# A nanobody against a YopX domain protein

The target is a YopX protein domain-containing protein from Bacillota.

Target sequence, possibly a single domain: MRMKTGKYYIGDPCYVVEDQNDWIKLLEDTNYFENKNQSYKGQPIYCGGTAYGDGCYESNKGKCYGVDAGLLGIMPVEVIDIPETEAEFLGSIETFDKDFDVEIGKGLFIFGDIIIDTRE

Starting nanobody, numbered sequentially rather than by an antibody scheme: QVKLEESGGGLVQAGRSLRLSCAASEHLENFSPMGWFRQAPGKERESVAVIWIKSGGTSYADSVKGRFTISRDNAKKTLYLQMNSLKPEDTAVYYCAAVDRSSGYKYSWGQGTQVTVSS

Backbone model:
């Protein structure tokens, strides 16, 4: 999957979707993130389940990503419900200066040059 | 609603240490994550350190890595921030925050404690 250049949150989506009705609707619209095409507030997102559910998973760049809904994903900062400065420590805020590739499968998460392997 | 109360702030000389405490009204395991934020005059509030209570994973702002350590004591329902090698740039109001899992992952915030580092 190819994402547009821009600024993104990477982390558990449960931290950045504040309204419970919005969260329930997001789960329903994405078939609990099983759908290949996902959107939130009219923007493409991509989230999926971690291999072992909740935990703290380290990226290839050494950052620990906390997980409380068993999920990790990528969302444009324009759609997250909390300030970037708060989201930055719940996950990461990343700027991609060019279009980039995103892949999620069987607990492996690839967001451009950032790799989170939750199978380990 | 959970109540968070910070203590341990004060005036300290650069190069010295302080330990902040945050007492919670509930068991810490009801939250994930918990953390410390700070706000200096004229600046936006920024995250300083975060801990995921169950896993023990931590994350730190680059400006405090190696100097600050977040920890907790579940029996005392208390979150800590050990601040070593303090610099004038660390001067801010420090806030304890928790993400309450029972409230749809909303933040609860303490009232803040002032830390002032003199050169």
């Amino acid at each position: 999957m190819r994402m547009k250049t821009g600024k993104y949150y990477i982390g558990d989506p449960c931290y950045v979707v504040e309204d419970q009705n919005d969260w329930i609707k997001l789960l329903e619209d994405t078939n609990y993130f099983e759908n290949k095409n996902q959107s939130y507030k009219g923007q493409p997102i991509y989230c999926g389940g971690t291999a072992y559910g909740d935990g703290c998973y380290e990226s290839n760049k050494g950052k620990c990503y906390g997980v409380d809904a068993g999920l990790l994903g990528i969302m444009p900062v324009e759609v997250i419900d909390i300030p970037e400065t708060e989201a930055e420590f719940l996950g990461s805020i990343e700027t991609f200066d060019k279009d980039f590739d995103v892949e999620i499968g069987k607990g492996l998460f690839i967001f451009g040059d950032i790799i989170i392997d939750t199978r380990e | 609603q959970v109540k968070l109360e910070e203590s341990g702030g004060g005036l300290v000389q650069a190069g010295r240490s302080l330990r902040l405490s945050c007492a919670a009204s509930e068991h810490l395991e009801n939250f994930s994550p918990m953390g410390w934020f700070r706000q200096a005059p004229g600046k936006e509030r920024e995250s300083v350190a975060v801990i995921w209570i169950k896993s023990g994973g931590t994350s730190y702002a680059d400006s405090v890595k190696g100097r600050f350590t977040i920890s907790r004591d579940n029996a005392k329902k208390t979150l800590y921030l050990q601040m070593n090698s303090l610099k004038p740039e660390d001067t801010a109001v420090y806030y304890c925050a928790a993400v309450d899992r029972s409230s749809g992952y909303k933040y609860s915030w303490g009232q803040g404690t002032q830390v002032t580092v003199s050169s």

All structures and binding outcomes described here come from computation, not measurement.

## CDR1 and CDR2 around target Tyr15 and Asp68

The binder's Pro33, in CDR1, rests against target Tyr15 and Leu90. What does p.Pro33Asn do?

It is predicted to destabilize the complex, so the starting design remains the template, the best design so far. The mutant cannot be placed reliably, but a polar amide probably suits these hydrophobic neighbours less than proline does.

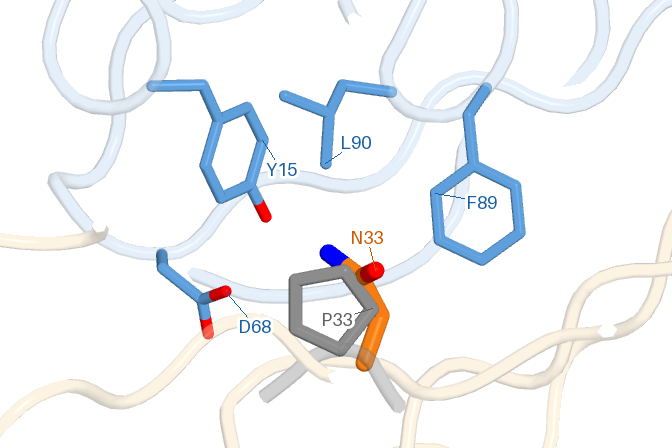
The p.Pro33Asn site near target Tyr15 and Leu90, with the old side chain gray, the new one orange and target residues blue. These views use one predicted model apiece and draw its polar contacts as dashes; the text follows the consensus of the predictions, so the two can differ.

In CDR2, Trp52 hydrogen-bonds to target Tyr15 and lies against Gly66 and Leu90. How does p.Trp52Met fare?

Computed binding goes down. No dependable structure emerges; flexible methionine may be a poor substitute for a broad, rigid ring.

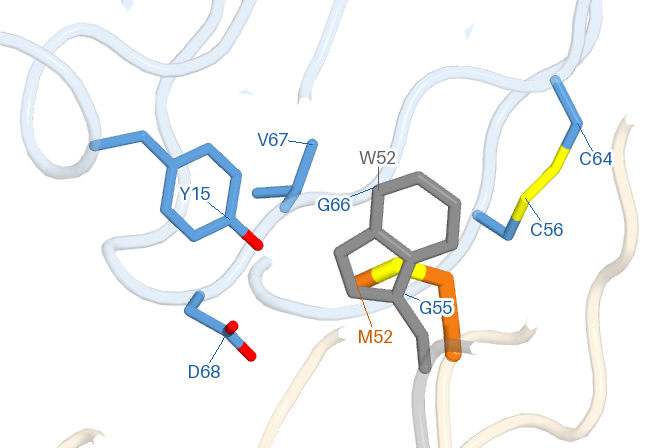
The p.Trp52Met site with target Tyr15, Cys56 and Gly66.

Ser32 of CDR1 hydrogen-bonds to target Asp68. What follows from p.Ser32Tyr?

This replacement is predicted to impair binding. Its contacts are uncertain, though tyrosine may simply be too large for the space.

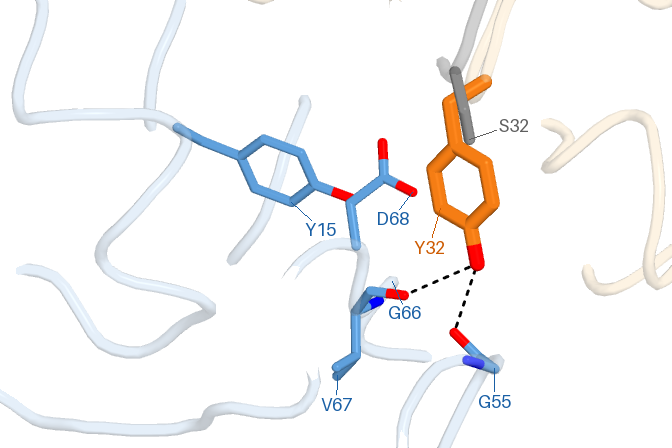
The p.Ser32Tyr site with target Tyr15 and Asp68.

What if p.Trp52Arg puts a charge where the binder's indole meets target Tyr15, Gly66 and Leu90?

The complex is predicted to be less stable. The mutant's position is unresolved, but burying a charge in this largely nonpolar patch is likely to be costly.

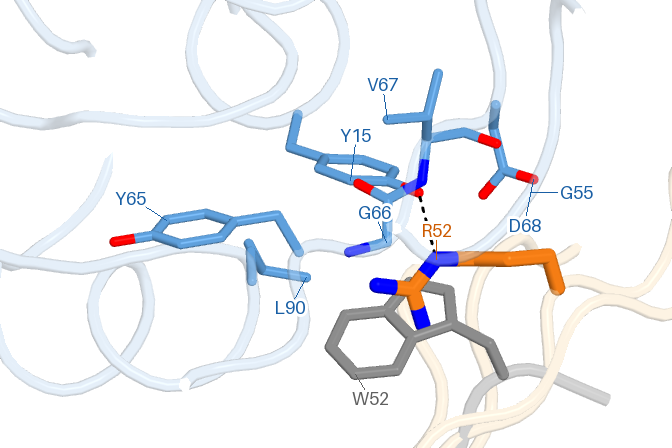
The p.Trp52Arg site with target Tyr15, Gly66 and Leu90.

With p.Ser32Ala, the binder gives up the hydroxyl that bonds to target Asp68. Which way does computed binding move?

It goes up sharply, and this mutant becomes the template. Ala32 only grazes Asp68, while contacts shift elsewhere. Binder Pro33 trades target Tyr15 for Phe89, binder Trp52 settles against Tyr15, and binder Ser59 gains a hydrogen bond to the target's Cys64 backbone. Framework Phe37 and Arg45 lose their respective contacts with target Glu86 and Thr85. The smaller side chain may let the whole nanobody seat itself better.

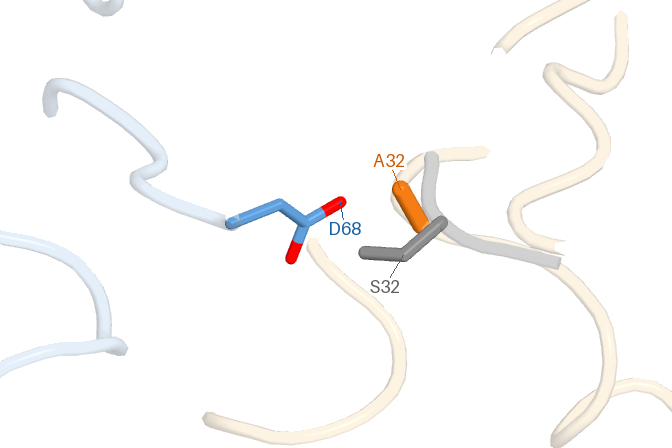
The p.Ser32Ala site beside target Asp68.

Binder Trp52 now lies against target Tyr15, Cys56, Gly66 and Leu90. What is the effect of p.Trp52Phe?

It is predicted to impair binding. The smaller ring keeps the other neighbours but loses Tyr15, which may explain the decline. Binder Val99 also leaves target Leu90, and binder Ser59 switches its hydrogen bond from target Cys64 to Lys63.

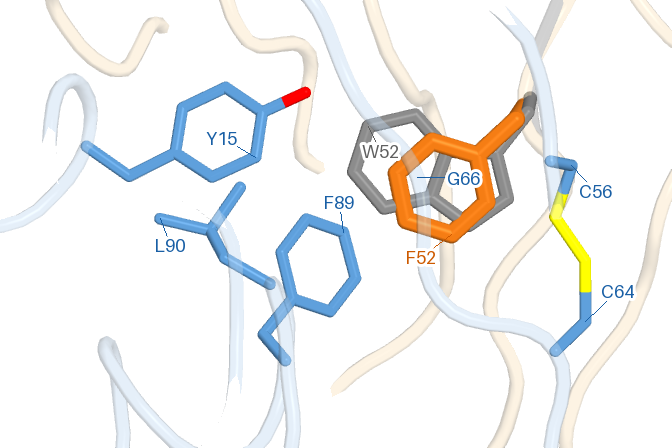
The p.Trp52Phe site with target Tyr15, Cys56, Gly66 and Leu90.

## The CDRs along the target's helices and Cys64 strand

Tyr105 in CDR3 touches target Cys14, Tyr15 and Asp68. How does the complex respond to p.Tyr105Asn?

It is predicted to be greatly destabilized. No trustworthy arrangement is found, and asparagine presumably cannot cover the surface that the ring spans.

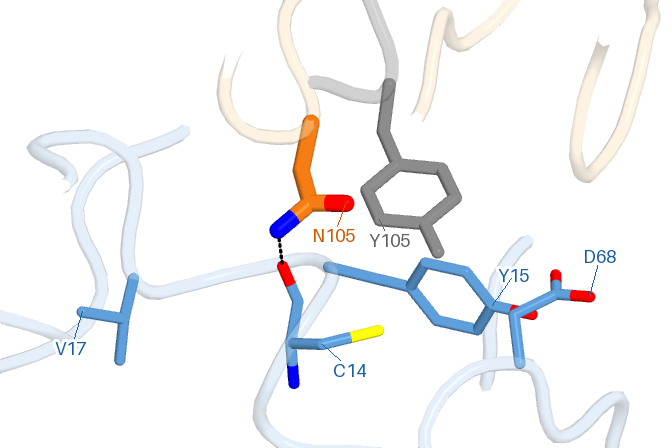
The p.Tyr105Asn site with target Cys14, Tyr15 and Asp68.

Ser59 in CDR2 hydrogen-bonds to the backbone of target Cys64. What happens with p.Ser59Trp?

Computed binding falls steeply. The mutant's placement is uncertain, but an indole probably cannot fit where serine approaches the strand so closely.

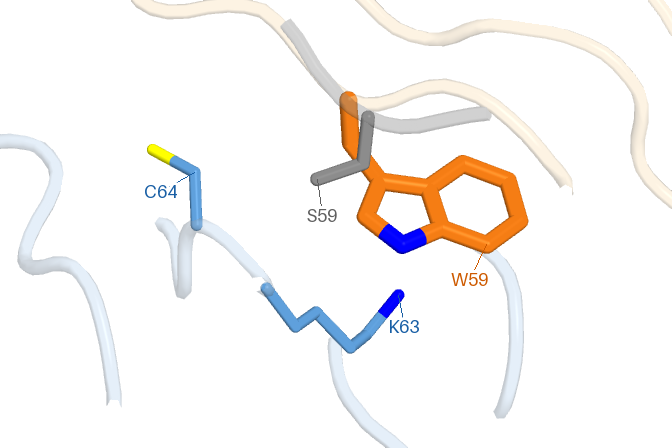
The p.Ser59Trp site with target Lys63 and Cys64.

And if p.Ser59Glu offers an acidic side chain in place of that same Cys64-bonded serine?

This is predicted to impair binding. Glu59 still bonds to the target's Cys64 backbone and also leans on Lys63, so the contacts alone do not explain the result.

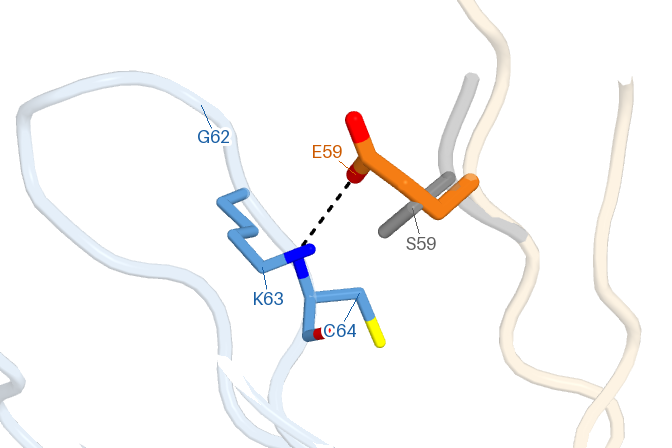
The p.Ser59Glu site with target Gly62, Lys63 and Cys64.

Tyr107 of CDR3 sits against target Glu86, Phe89 and Leu90 and hydrogen-bonds to the Glu86 backbone. What does p.Tyr107Trp bring?

It brings a large drop in computed binding. Trp107 touches the same helical residues without the hydrogen bond, and binder Val99 loses target Leu90. The bulkier ring may disturb the packing beside it.

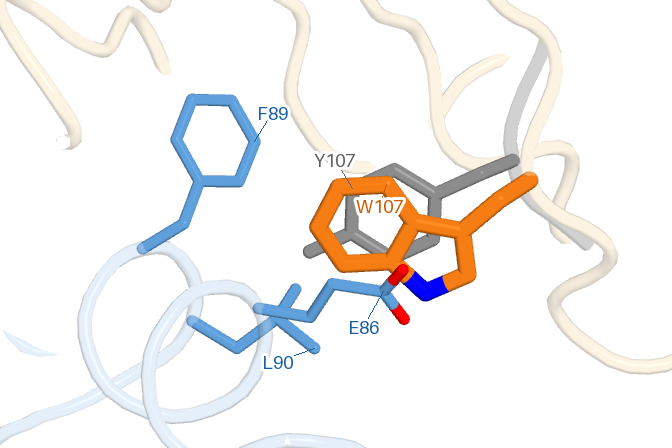
The p.Tyr107Trp site with target Glu86, Phe89 and Leu90.

Arg101 in CDR3 forms a salt bridge with target Asp68. How does p.Arg101Pro compare?

The replacement is predicted to destabilize the complex. Pro101 makes no lasting contact with the target. Loss of the charge pair is a likely cause, though proline could also reshape the loop.

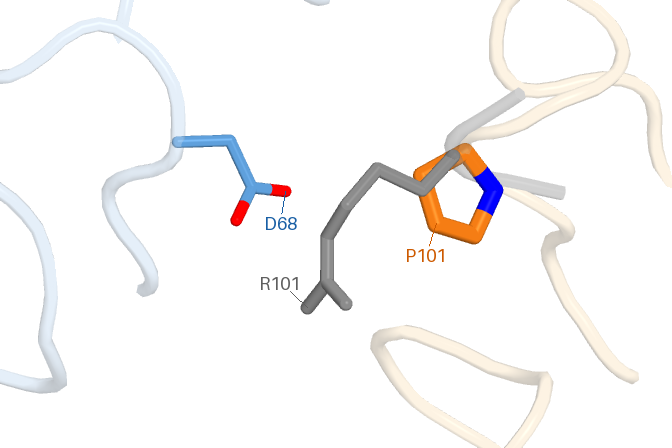
The p.Arg101Pro site beside target Asp68.

Gly35 of CDR1 only brushes target Phe89. What comes of adding a ring with p.Gly35Phe?

Binding is predicted to be severely impaired. The mutant has no reliable bound structure; there may be no room for a large side chain here.

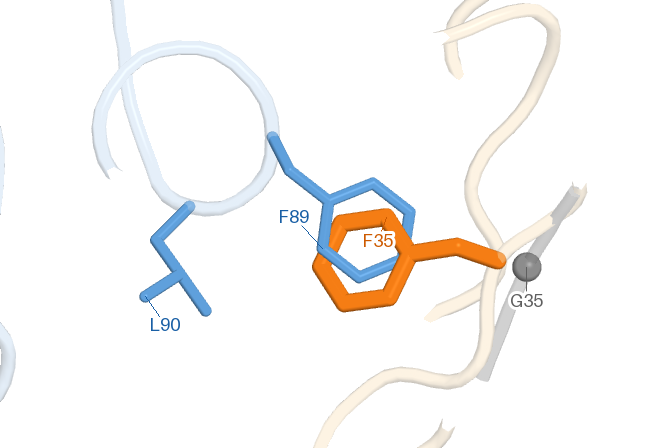
The p.Gly35Phe mutant laid onto the template's pose, near target Phe89 and Leu90.

What happens when p.Ser59Gly removes the binder side chain that bonds to the target's Cys64 backbone?

Computed binding goes down. Gly59 has no persistent target contact, suggesting that serine contributes more than small size.

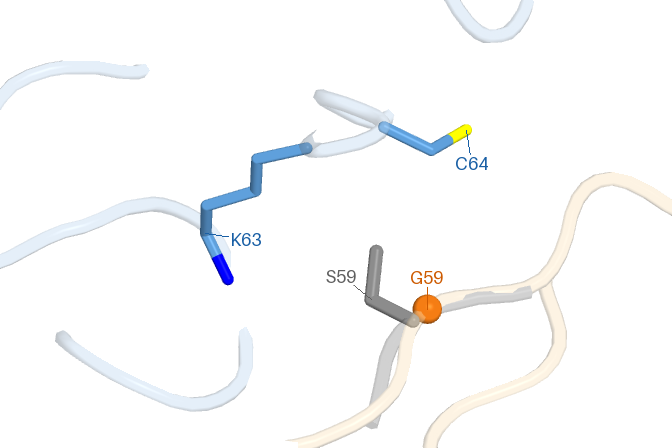
The p.Ser59Gly site with target Lys63 and Cys64.

## CDR2 beside target Cys56

Binder Ser55 makes only glancing contact with target Cys56. What is the result of p.Ser55Trp?

It is predicted to stabilize the complex greatly, and Trp55 joins Ala32 in the template. The indole spreads over target Asp54, Gly55 and Cys56. Because glycine has no side chain, this stretch probably offers a flat surface that suits a broad ring.

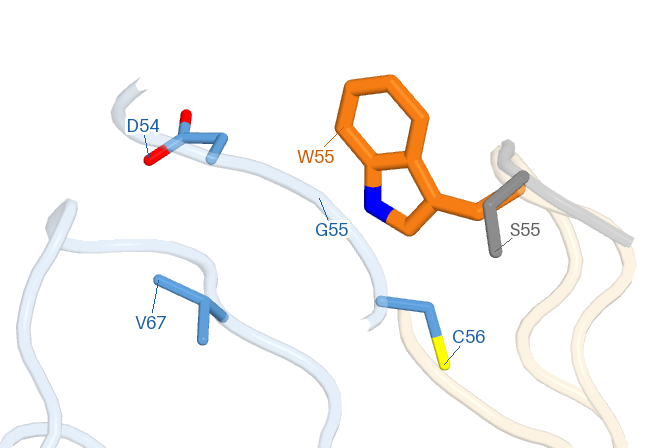
The p.Ser55Trp site with target Asp54, Gly55 and Cys56.

## CDR3 and the edge of CDR2

Binder Tyr105 still touches target Cys14, Tyr15 and Asp68. How does the branched side chain of p.Tyr105Val perform?

Computed binding goes far down. Val105 reaches only Tyr15. Binder Trp52 loses its packing with target Tyr15, binder Val99 leaves target Leu90, and binder Ser59 bonds to target Lys63 instead of Cys64. Framework Phe37 gains a contact, and Arg45 a salt bridge, with target Glu86. Losing the ring seems to shift the whole interface.

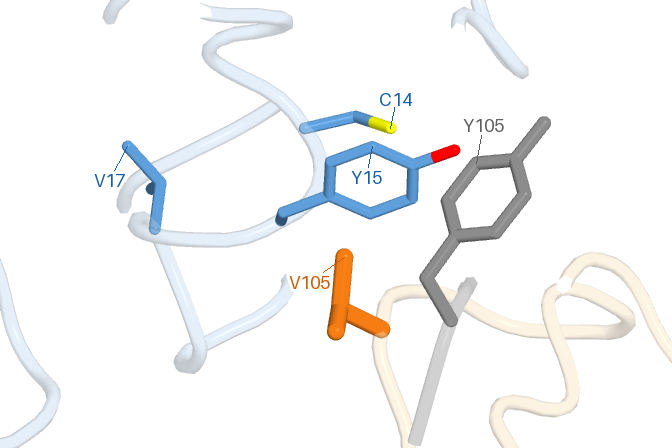
The p.Tyr105Val site, with the old binder laid onto the new pose, near target Cys14, Tyr15 and Val17.

Binder Tyr107 bonds to the target's Glu86 backbone while its ring meets Glu86, Phe89 and Leu90. What does dropping the hydroxyl through p.Tyr107Phe do?

It is predicted to improve binding, and Phe107 is carried into the template. The ring keeps its neighbours without the hydrogen bond. That bond may not have repaid the cost of stripping water from the hydroxyl, which also points to bulk as tryptophan's problem here.

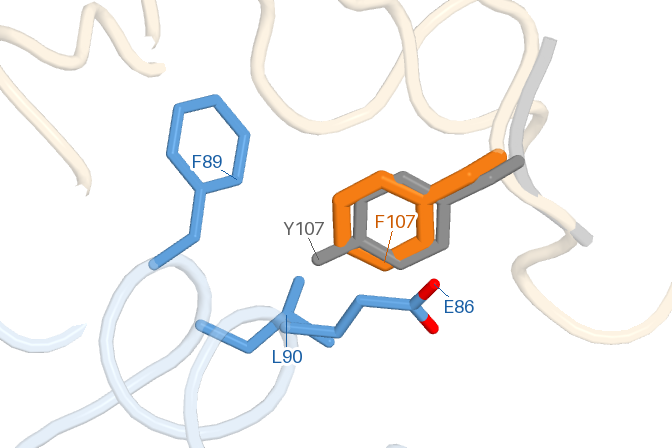
The p.Tyr107Phe site with target Glu86, Phe89 and Leu90.

What about the same replacement, p.Tyr105Phe, at the binder ring facing target Cys14, Tyr15 and Asp68?

Computed binding is essentially unchanged, and the template keeps Tyr105. Phe105 touches the same residues, suggesting that the ring matters and the hydroxyl adds little.

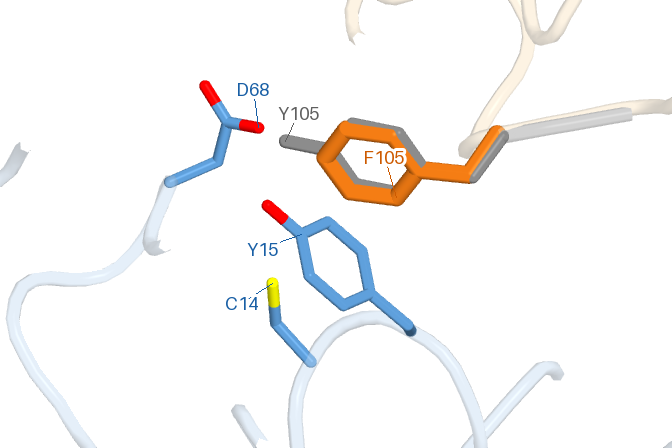
The p.Tyr105Phe site with target Cys14, Tyr15 and Asp68.

How does p.Ser59Val fare, exchanging the binder's hydrogen-bonding partner for target Cys64 for a nonpolar side chain?

It is predicted to destabilize the complex. Val59 touches Cys64 but makes no hydrogen bond to its backbone. Together, the mutants at this position suggest a need for both compactness and hydrogen bonding.

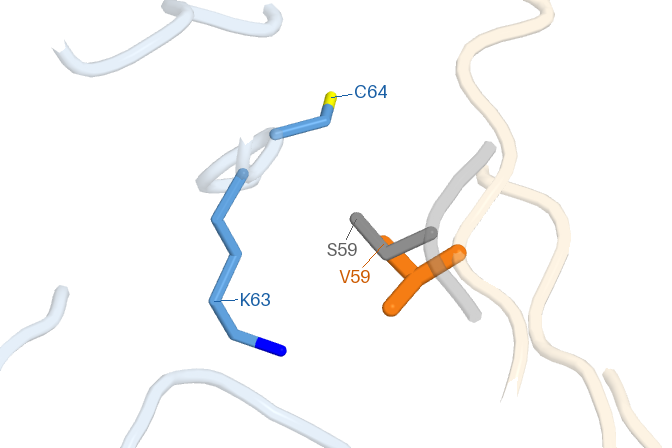
The p.Ser59Val site with target Lys63 and Cys64.

Val99 in CDR3 nestles against target Phe89 and Leu90. What follows from p.Val99Phe?

The replacement is predicted to impair binding severely. Phe99 keeps target Leu90 but trades Phe89 for Tyr15, while binder Tyr105 loses target Cys14 and Asp68. The new ring probably crowds Tyr105 out of place.

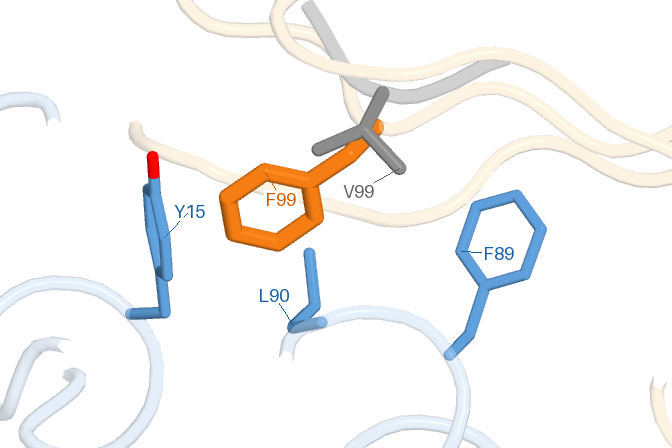
The p.Val99Phe site with target Tyr15, Phe89 and Leu90.

## The whole interface

The best design overall carries p.Ser32Ala, p.Ser55Trp and p.Tyr107Phe. It is predicted to bind far better than the starting nanobody, and its interface is modelled with confidence.

Final sequence: QVKLEESGGGLVQAGRSLRLSCAASEHLENFAPMGWFRQAPGKERESVAVIWIKWGGTSYADSVKGRFTISRDNAKKTLYLQMNSLKPEDTAVYYCAAVDRSSGYKFSWGQGTQVTVSS

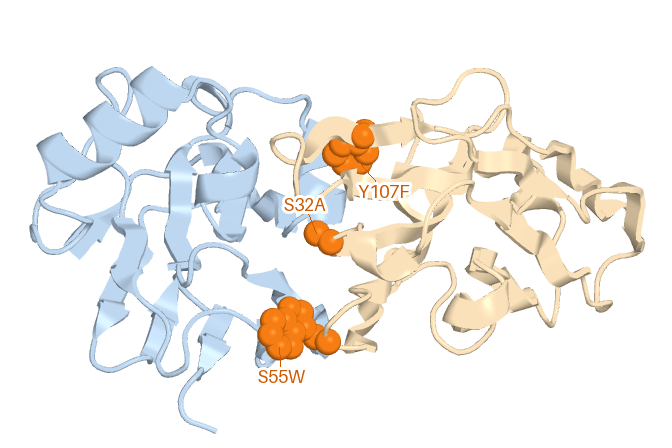
The final complex, with the target pale blue, the binder pale orange and side chains that differ from the start as orange spheres.

Against the target's helical Phe89 and Leu90, the predictions favor closely fitted hydrophobic side chains, supplied by binder Pro33, Phe37, Val50, Val99 and Phe107. They also favor aromatic rings on the neighbouring surfaces: binder Trp52 spanning target Tyr15, Cys56, Gly66 and Leu90; binder Trp55 over target Asp54 to Cys56; and tyrosine or phenylalanine at binder position 105, beside target Cys14, Tyr15 and Asp68.

The favored polar contacts are binder Ser59 with the target's Cys64 backbone and binder Arg101 with target Asp68. Not every hydrogen bond appears worth keeping, since alanine at binder position 32 and phenylalanine at 107 each give one up and raise computed binding.

The predictions argue against large additions of bulk at binder positions 32, 35, 59, 99 and 107, against shrinking Trp52 or removing the ring at 105, and against a polar amide at 33. Among the positions tried, extra size is favored only at 55, where there appears to be open target surface to cover.